# Editing a nanobody against RusA

The target is crossover junction endodeoxyribonuclease RusA: MRPTVRLQLPYPPSVNSYWRANGHRRFISKEGVAFTKEVDLIVKQSGAKSFGENRVAISVMIHPRSKRKFDLDNTLKAILDALMKAGMYNDDSQIDYIEIARGEAVPKGAAVIHLYDFIGEEHGSTK

The starting nanobody, numbered sequentially along its chain: QVQLQESGGGLVQAGGSLRLSCAASGSTSGIGIMGWYRQAPGKEREFVAAIGIYGGTLYADSVKGRFTISRDNAKNTVYLQMNSLKPEDTAVYYCAVLLPEGDGRPYWGQGTQVTVSS

In silico complex, binder last:
Amino acid sequence: MRPTVRLQLPYPPSVNSYWRANGHRRFISKEGVAFTKEVDLIVKQSGAKSFGENRVAISVMIHPRSKRKFDLDNTLKAILDALMKAGMYNDDSQIDYIEIARGEAVPKGAAVIHLYDFIGEEHGSTK
Amino acid sequence: QVQLQESGGGLVQAGGSLRLSCAASGSTSGIGIMGWYRQAPGKEREFVAAIGIYGGTLYADSVKGRFTISRDNAKNTVYLQMNSLKPEDTAVYYCAVLLPEGDGRPYWGQGTQVTVSS
């Protein structure tokens, strides 16, 4: 049995702030490292178990810091990468379903995440 | 524990329409992702459509443009409007739900038969 995982994360860095280039190399920026580390701590404190190799569905609510327009998908890369590095799943290819929505602005922003076993290995005849 | 009540199946001529419903009860925190799967005799169960907590939708390629999934969160009910039905849509249709704070396993309905005659 795999429980649904709910996490509240800090506001993610944009995709442009997550990676840096230095010559021919790419590396995670200081902002990306800080976000990834905080997500890892949140996952550990939650007691959530990895989805392993299961197919995963994810629902994301982004609470911006202000009512200014922003590209909703710019936040997604950092979230998915941080969750993978925290061990929630092994590879982004496991994700069969993603929804992302804009919520109301809150101080400092936030991201509310739900992770599910999307299809699982359930055979419908037994349930 | 969640209970699912499916309805709306039946016999319909090709080109016709049906609307399936699945009402979920027994959850105090609402219902997470809801969806529809189908299984024809002798075949594996296949994905048809899903709708998320925030209204995002996903469709199998074989039904895209013909089927529409929707939900009424006040009634904890998911709907599947099936238009332009074809004989290959004949199957038992199963409702599936995931709880946002549940044990992570999907809850399945009992299934409702859809038969499309030519």
């Amino acid at each position: 049995m795999r429980p649904t995982v709910r996490l509240q994360l800090p506001y993610p860095p944009s995709v442009n702030s997550y990676w840096r280039a230095n010559g021919h190399r790419r590396f995670i920026s200081k902002e990306g490292v800080a976000f990834t580390k905080e997500v890892d701590l949140i996952v550990k404190q939650s007691g959530a178990k990895s989805f392993g190799e299961n197919r995963v569905a994810i629902s994301v609510m982004i609470h911006p810091r202000s009512k200014r327009k922003f590209d909703l998908d710019n936040t997604l890369k950092a979230i998915l990468d941080a969750l993978m590095k925290a061990g929630m799943y092994n590879d982004d290819s496991q994700i069969d379903y993603i929804e992302i929505a804009r919520g109301e602005a809150v101080p400092k922003g936030a991201a509310v995440i739900h992770l599910y076993d999307f299809i699982g290995e359930e055979h419908g005849s037994t349930k | 524990q969640v209970q699912l009540q499916e309805s709306g199946g039946g016999l319909v001529q090709a080109g016709g329409s049906l609307r399936l419903s699945c009402a979920a009860s027994g959850s105090t925190s609402g219902i997470g992702i809801m969806g529809w799967y189908r299984q024809a005799p002798g075949k594996e169960r296949e994905f048809v459509a899903a709708i998320g907590i925030y209204g995002g939708t996903l469709y199998a390629d074989s039904v895209k443009g013909r089927f529409t999934i929707s939900r009424d969160n006040a009634k904890n009910t998911v709907y599947l409007q099936m238009n332009s039905l074809k004989p290959e849509d004949t199957a038992v249709y199963y409702c599936a739900v995931l709880l946002p704070e549940g044990d992570g396993r999907p809850y399945w309905g009992q299934g409702t038969q859809v038969t499309v005659s030519s």

Every structure and binding verdict here comes from computation rather than experiment.

## Isoleucine 33 to alanine, leucine 98 to isoleucine

Q: The binder's Ile33, in CDR1, rests against the target's Tyr97 and Tyr116, and its Leu98, in CDR3, also meets Tyr116. Would alanine at 33 with isoleucine at 98 change predicted binding?

A: Yes, it weakens, and the candidate has no reliable placement on the target. Shortening one side chain and moving the other's branch may spoil the fit against the tyrosines, though neither edit can be blamed alone.

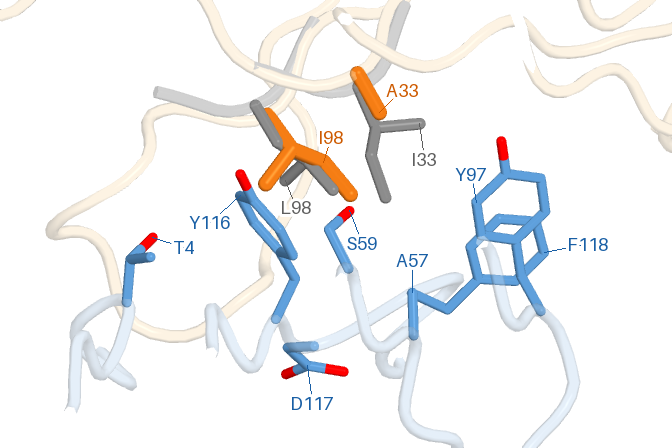
Ile33 to alanine and Leu98 to isoleucine, overlaid on the earlier pose near target Tyr97 and Tyr116, with old side chains gray, new ones orange and target residues blue. Dashes in these pictures mark polar contacts in a single prediction; some don't hold up in repeat predictions, and the text doesn't count them.

## Isoleucine 53 to asparagine

Q: In CDR2, Ile53 makes a backbone hydrogen bond to the target's Glu99. Is asparagine here a predicted gain, loss or wash?

A: A loss, with the pose now uncertain. Asparagine offers the same backbone atoms, so the side chain's nonpolar bulk probably matters too.

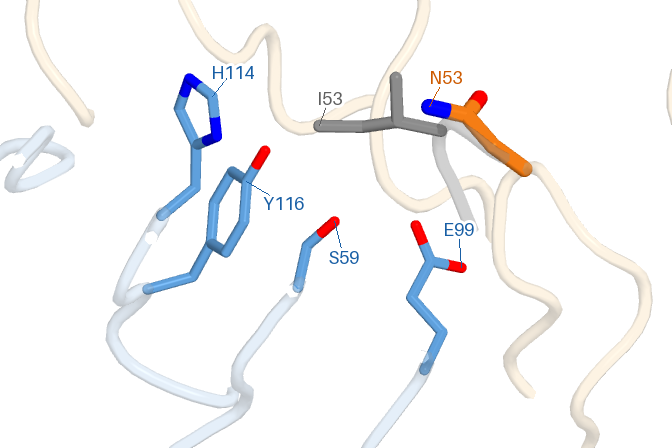
Ile53 to asparagine, with target Ser59, Glu99, His114 and Tyr116.

## Leucine 99 to phenylalanine

Q: The backbone of the binder's Leu99, in CDR3, hydrogen-bonds to the target's Thr4. True or false: phenylalanine here weakens predicted binding.

A: True, and no dependable complex emerges. The ring might disturb the loop's shape, but a backbone contact alone doesn't explain the result.

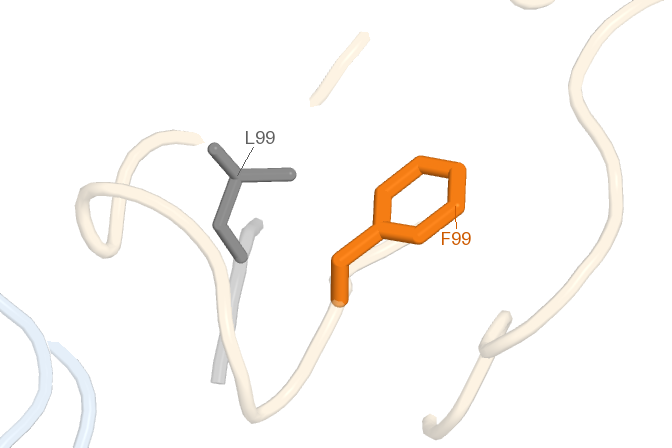
Leu99 to phenylalanine, with no target residue near enough to draw.

## Arginine 105 to serine

Q: Arg105, in CDR3, lies against the target's Met1. Where does a serine candidate stand in predicted binding relative to the current lead, still the starting design?

A: Behind it, with its position on the target unresolved. Arginine's long carbon stem can pack against methionine, and serine is probably too short to substitute.

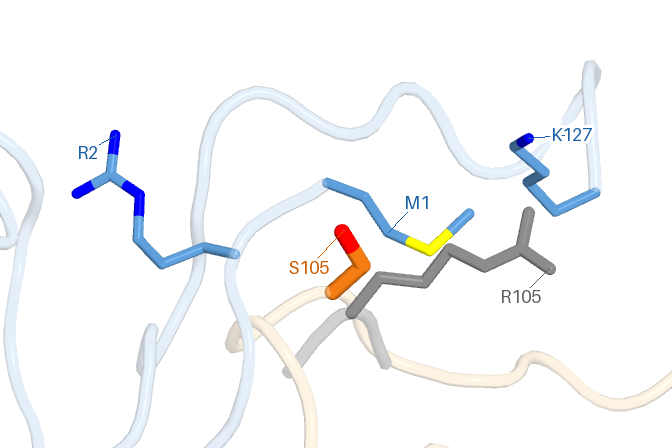
Arg105 to serine, overlaid on the earlier pose, with target Met1, Arg2 and Lys127.

## Isoleucine 33 to leucine

Q: The binder's Ile33 contacts the target's Tyr97 and Tyr116. Would its isomer, leucine, make any difference to predicted binding?

A: Yes, it becomes far stronger. Leu33 keeps both tyrosines and also reaches the target's Phe118. Leucine branches one carbon farther from the backbone, which seems to fit this aromatic patch better without adding any bulk. The candidate becomes the current lead.

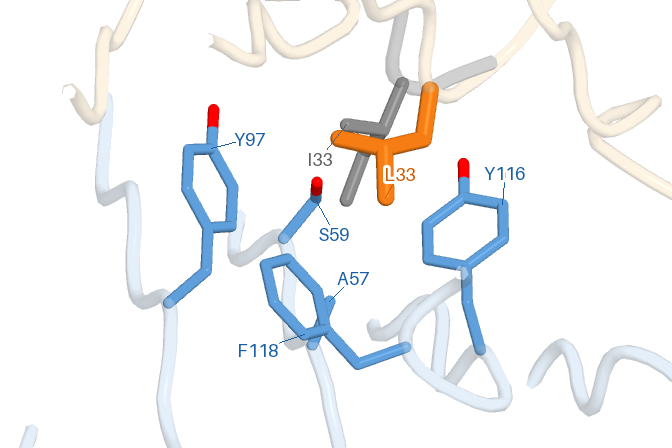
Ile33 to leucine, with target Tyr97, Tyr116 and Phe118.

## Leucine 99 to methionine

Q: The binder's Leu99 holds the target's Thr4 through its backbone. A quick check on methionine here: gain, loss or wash?

A: A large predicted loss, leaving no trustworthy pose. Methionine is also nonpolar and can make the same backbone bond, so the contacts offer no explanation.

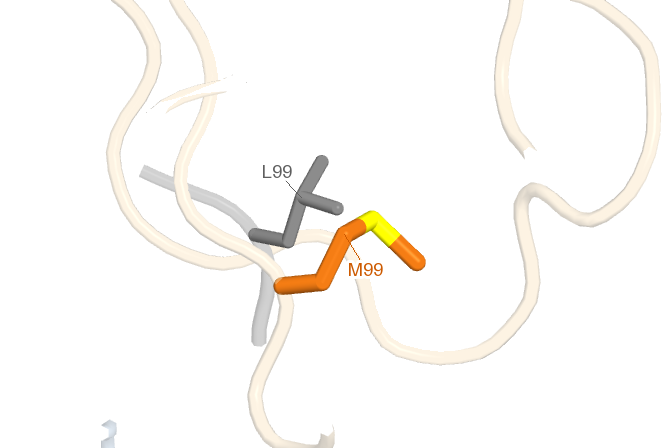
Leu99 to methionine, with no target residue within drawing range.

## Isoleucine 51 to valine, isoleucine 53 to threonine

Q: In the current lead's CDR2, Ile51 grazes the target's Tyr97, while Ile53 leans on target Ser59 and keeps its backbone bond to Glu99. True or false: valine at 51 with threonine at 53 weakens predicted binding.

A: True, and by a wide margin. The binder no longer docks convincingly. Both edits remove nonpolar bulk, and threonine echoes the polar asparagine tried at 53, but their effects cannot be separated.

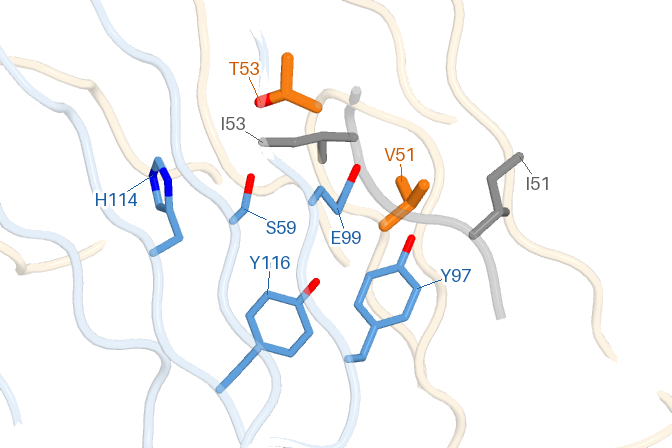
Ile51 to valine and Ile53 to threonine, with target Ser59, Tyr97 and Glu99.

## Tyrosine 54 to phenylalanine, threonine 57 to methionine

Q: In CDR2, Tyr54 spreads across the target's Ser59, Val60, Met61, Glu99 and Ala101, with a backbone bond to Glu99. The binder's Thr57 only brushes target Tyr97. Where does phenylalanine at 54 with methionine at 57 stand?

A: Far behind the current lead in predicted binding, and without a settled pose. The missing tyrosine hydroxyl, the longer side chain at 57, or both could be responsible.

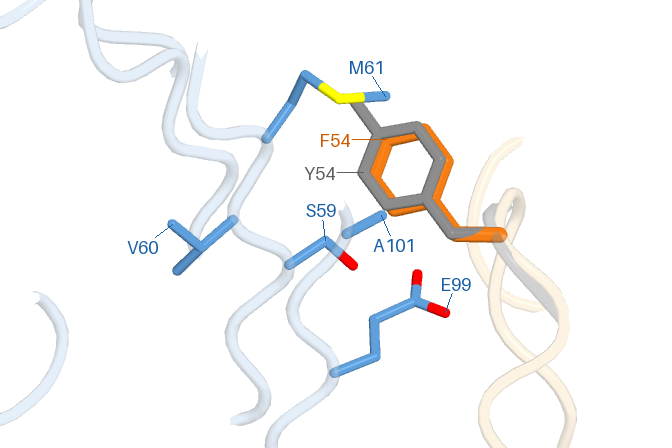
Tyr54 to phenylalanine, overlaid on the earlier pose, with target Ser59, Val60, Met61, Glu99 and Ala101.

## Isoleucine 53 to glutamate

Q: The binder's Ile53 touches the target's Ser59 and bonds through its backbone to Glu99. Would glutamate here alter predicted binding?

A: Yes, it is much weaker, and the placement is unreliable. A negative charge beside the target's Glu99 may be repelled. More broadly, asparagine, threonine and glutamate all appear in weaker candidates, suggesting a preference for a nonpolar side chain.

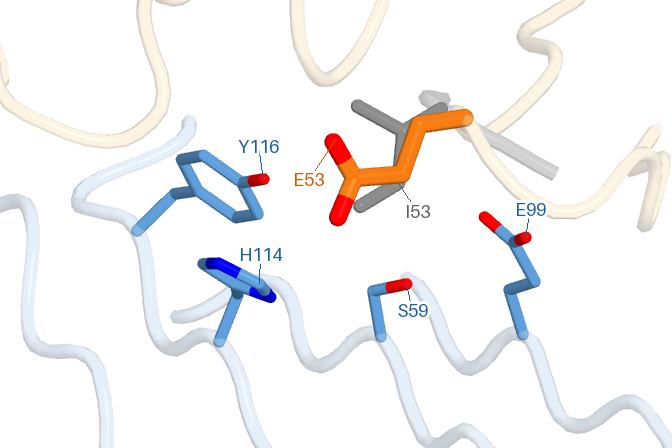
Ile53 to glutamate, with target Ser59, Glu99, His114 and Tyr116.

## Tyrosine 54 to arginine

Q: The binder's Tyr54 covers the target strands around Met61 and Glu99. Is arginine a gain, a loss or a wash?

A: A heavy predicted loss, with no clear binding position. Arginine could in principle pair with Glu99, but a flexible, charged chain probably cannot replace the ring's broad packing.

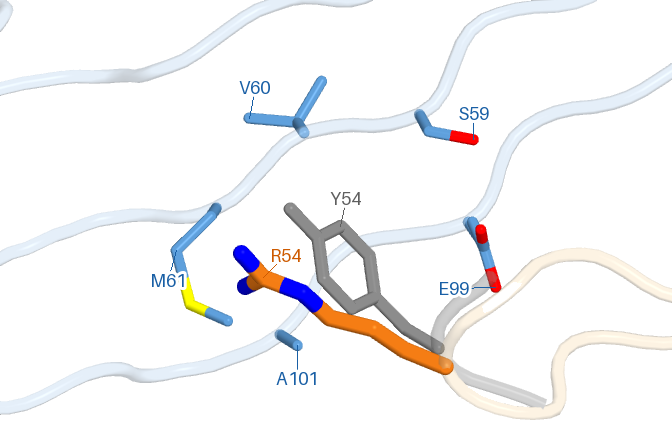
Tyr54 to arginine, overlaid on the earlier pose, with target Ser59, Met61, Glu99 and Ala101.

## Glycine 55 to leucine

Q: Gly55, in CDR2, makes another backbone hydrogen bond to the target's Glu99. True or false: leucine here makes a weaker predicted binder.

A: True, far weaker, and the complex is left in doubt. Glycine allows backbone angles that other residues resist, and the loop may need them to wrap around Glu99.

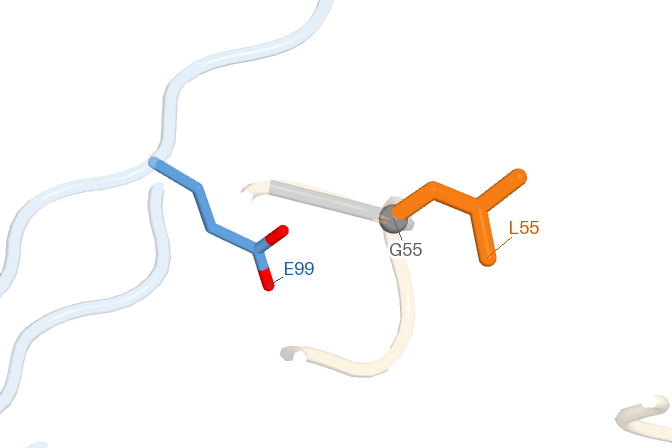
Gly55 to leucine, overlaid on the earlier pose, with target Glu99.

## Aspartate 103 to glutamate

Q: Asp103, in CDR3, skims the target from Met1 to Thr4. Where does glutamate leave the binder relative to the current lead?

A: Far behind in the prediction, with no credible pose. The charge is the same and the chain just one carbon longer, so these faint contacts don't account for the drop.

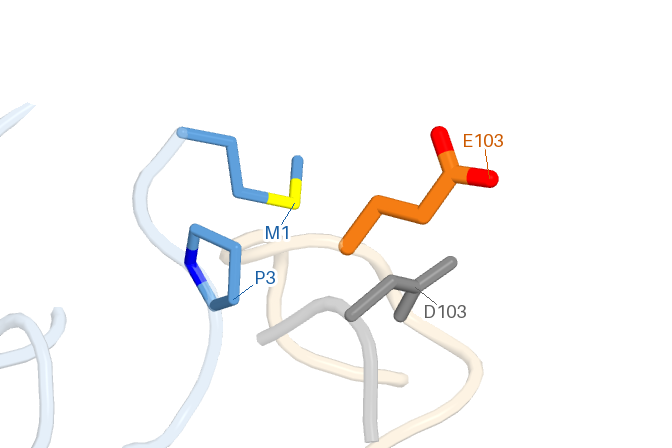
Asp103 to glutamate, overlaid on the earlier pose, with target Met1 and Pro3.

## Leucine 58 to lysine

Q: Leu58, in CDR2, sits against the target's Tyr97 and Phe118. Would lysine change how strongly the binder is predicted to bind?

A: Yes, it binds more strongly in the model. Lys58 keeps both aromatic contacts and adds a hydrogen bond to the backbone of target Asp96. Its carbon stem apparently does leucine's job while its amino tip reaches a polar partner. This candidate, carrying Leu33 and Lys58, becomes the current lead.

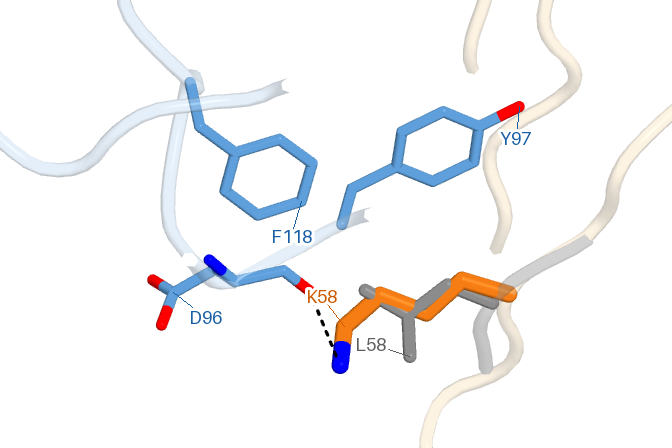
Leu58 to lysine, with target Asp96, Tyr97 and Phe118.

## Leucine 99 to methionine, proline 100 to valine

Q: In CDR3, Leu99 has its backbone bond to the target's Thr4, and Pro100 lightly touches target Thr4, His114 and Tyr116. Methionine at 99 with valine at 100: gain, loss or wash?

A: A predicted gain, and both edits join the current lead. Met99 keeps the Thr4 bond, Val100 packs against His114, and the binder's Lys58 now also presses on target Asp96.

Methionine fared badly earlier, so context seems to matter. Removing proline's ring may let the loop settle differently. However, valine is never tried alone, and Lys58 was absent from that earlier candidate, so no single edit earns the credit.

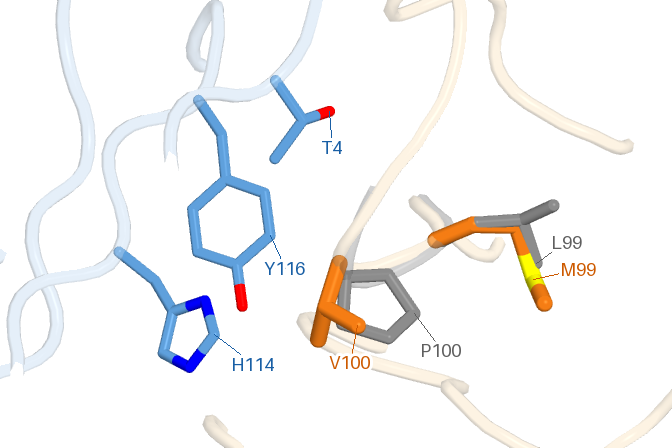
Leu99 to methionine and Pro100 to valine, with target Thr4, His114 and Tyr116.

## Proline 106 to valine

Q: Pro106, in CDR3, nestles against the target's Met1 and Ile119. True or false: valine here weakens predicted binding.

A: True, greatly, and the docking becomes uncertain. Valine is similarly small and nonpolar, so the loss may lie in proline's ring, which restrains the backbone and could hold the loop against both residues.

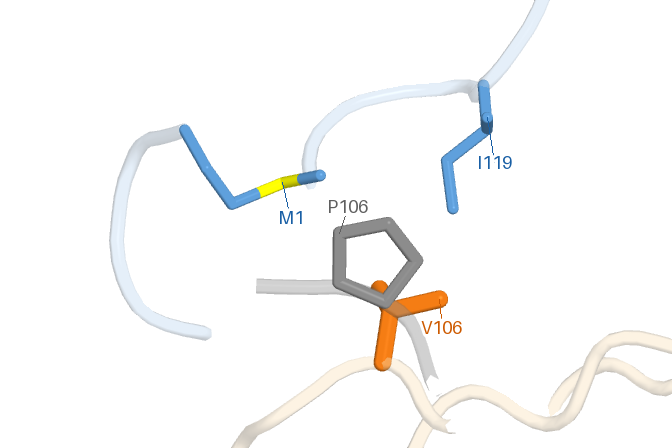
Pro106 to valine, with target Met1 and Ile119.

## Glycine 102 to leucine

Q: Gly102, in CDR3, shares a backbone-to-backbone hydrogen bond with the target's Thr4. Where does a leucine candidate stand?

A: Far behind the current lead in predicted binding. The hydrogen bond is gone, and Leu102 makes only glancing contact with target Pro3 and Thr4. A side chain here probably keeps the two backbones from meeting.

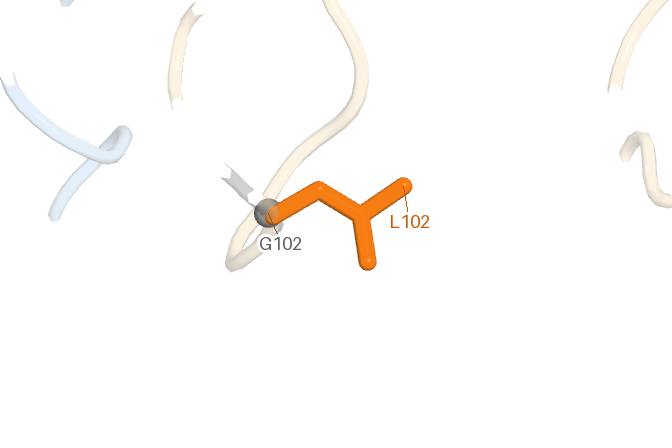
Gly102 to leucine, with no target residue close enough to show.

## Glycine 32 to histidine

Q: Gly32, in CDR1, makes slight contact with the target's Tyr116. Would histidine shift predicted binding?

A: Yes, it becomes much weaker, and no pose can be trusted. A light contact need not mean spare room, and the ring may crowd the target or displace the binder's neighboring Leu33.

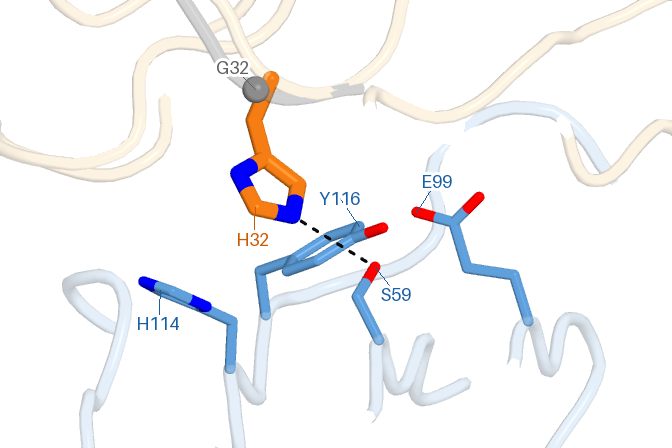
Gly32 to histidine, with target Ser59, Glu99, His114 and Tyr116.

## Glycine 104 to isoleucine

Q: Gly104, in CDR3, passes lightly over the target from Met1 to Thr4. Is isoleucine a gain, a loss or a wash?

A: A large predicted loss, without a dependable placement. Isoleucine branches close to the backbone and may prevent a bend that the loop needs here.

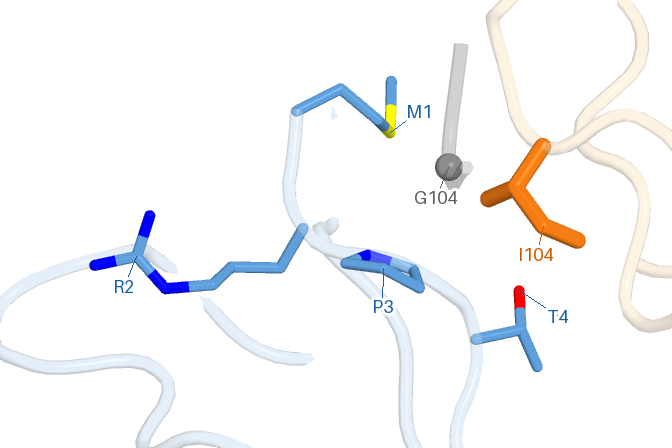
Gly104 to isoleucine, with target Met1, Arg2, Pro3 and Thr4.

## The best design

The best design carries isoleucine 33 to leucine, leucine 58 to lysine, leucine 99 to methionine and proline 100 to valine. It is predicted to bind far more strongly than the start, and its modelled interface is confident.

Its sequence: QVQLQESGGGLVQAGGSLRLSCAASGSTSGIGLMGWYRQAPGKEREFVAAIGIYGGTKYADSVKGRFTISRDNAKNTVYLQMNSLKPEDTAVYYCAVLMVEGDGRPYWGQGTQVTVSS

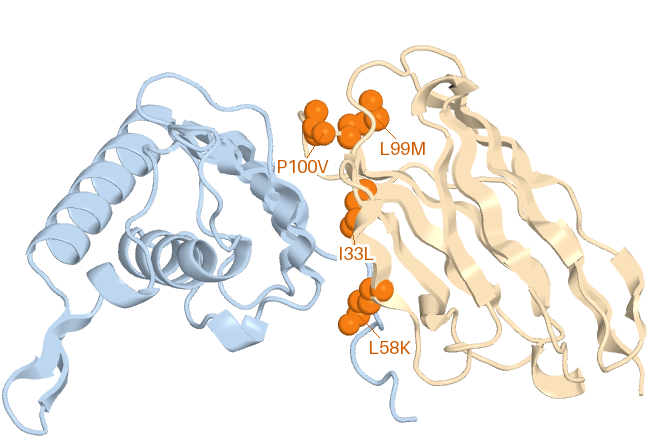
The whole final complex, with the target pale blue, the binder pale orange and side chains that differ from the start as orange spheres.

## What RusA wants from a binder

The predictions favor well-fitted nonpolar side chains on the target's aromatic patch of Tyr97, Tyr116 and Phe118. The binder's Leu33 reaches all three, supported by Phe47 and Leu98. At the edge, Lys58 combines a carbon stem for packing with a tip that bonds to the backbone of target Asp96.

Around the target's Glu99, they favor a CDR2 that offers backbone hydrogen bonds from positions 53 to 56, with nonpolar isoleucine at 53, tyrosine's broad ring at 54 and glycine at 55.

In CDR3, they favor Met99 together with Val100, meeting the target's Thr4 and His114, and Gly102 lying backbone to backbone with Thr4. Pro106 rests on target Met1 and Ile119, and the binder's framework Tyr37 and Trp108 also meet Ile119.

The predictions argue against bulky replacements for the binder's glycines at 32, 55, 102 and 104, polar side chains at 53, arginine at 54, serine at 105 and valine at 106. Even the conservative glutamate at 103 is disfavored, so a residue with little target contact is not necessarily free to change.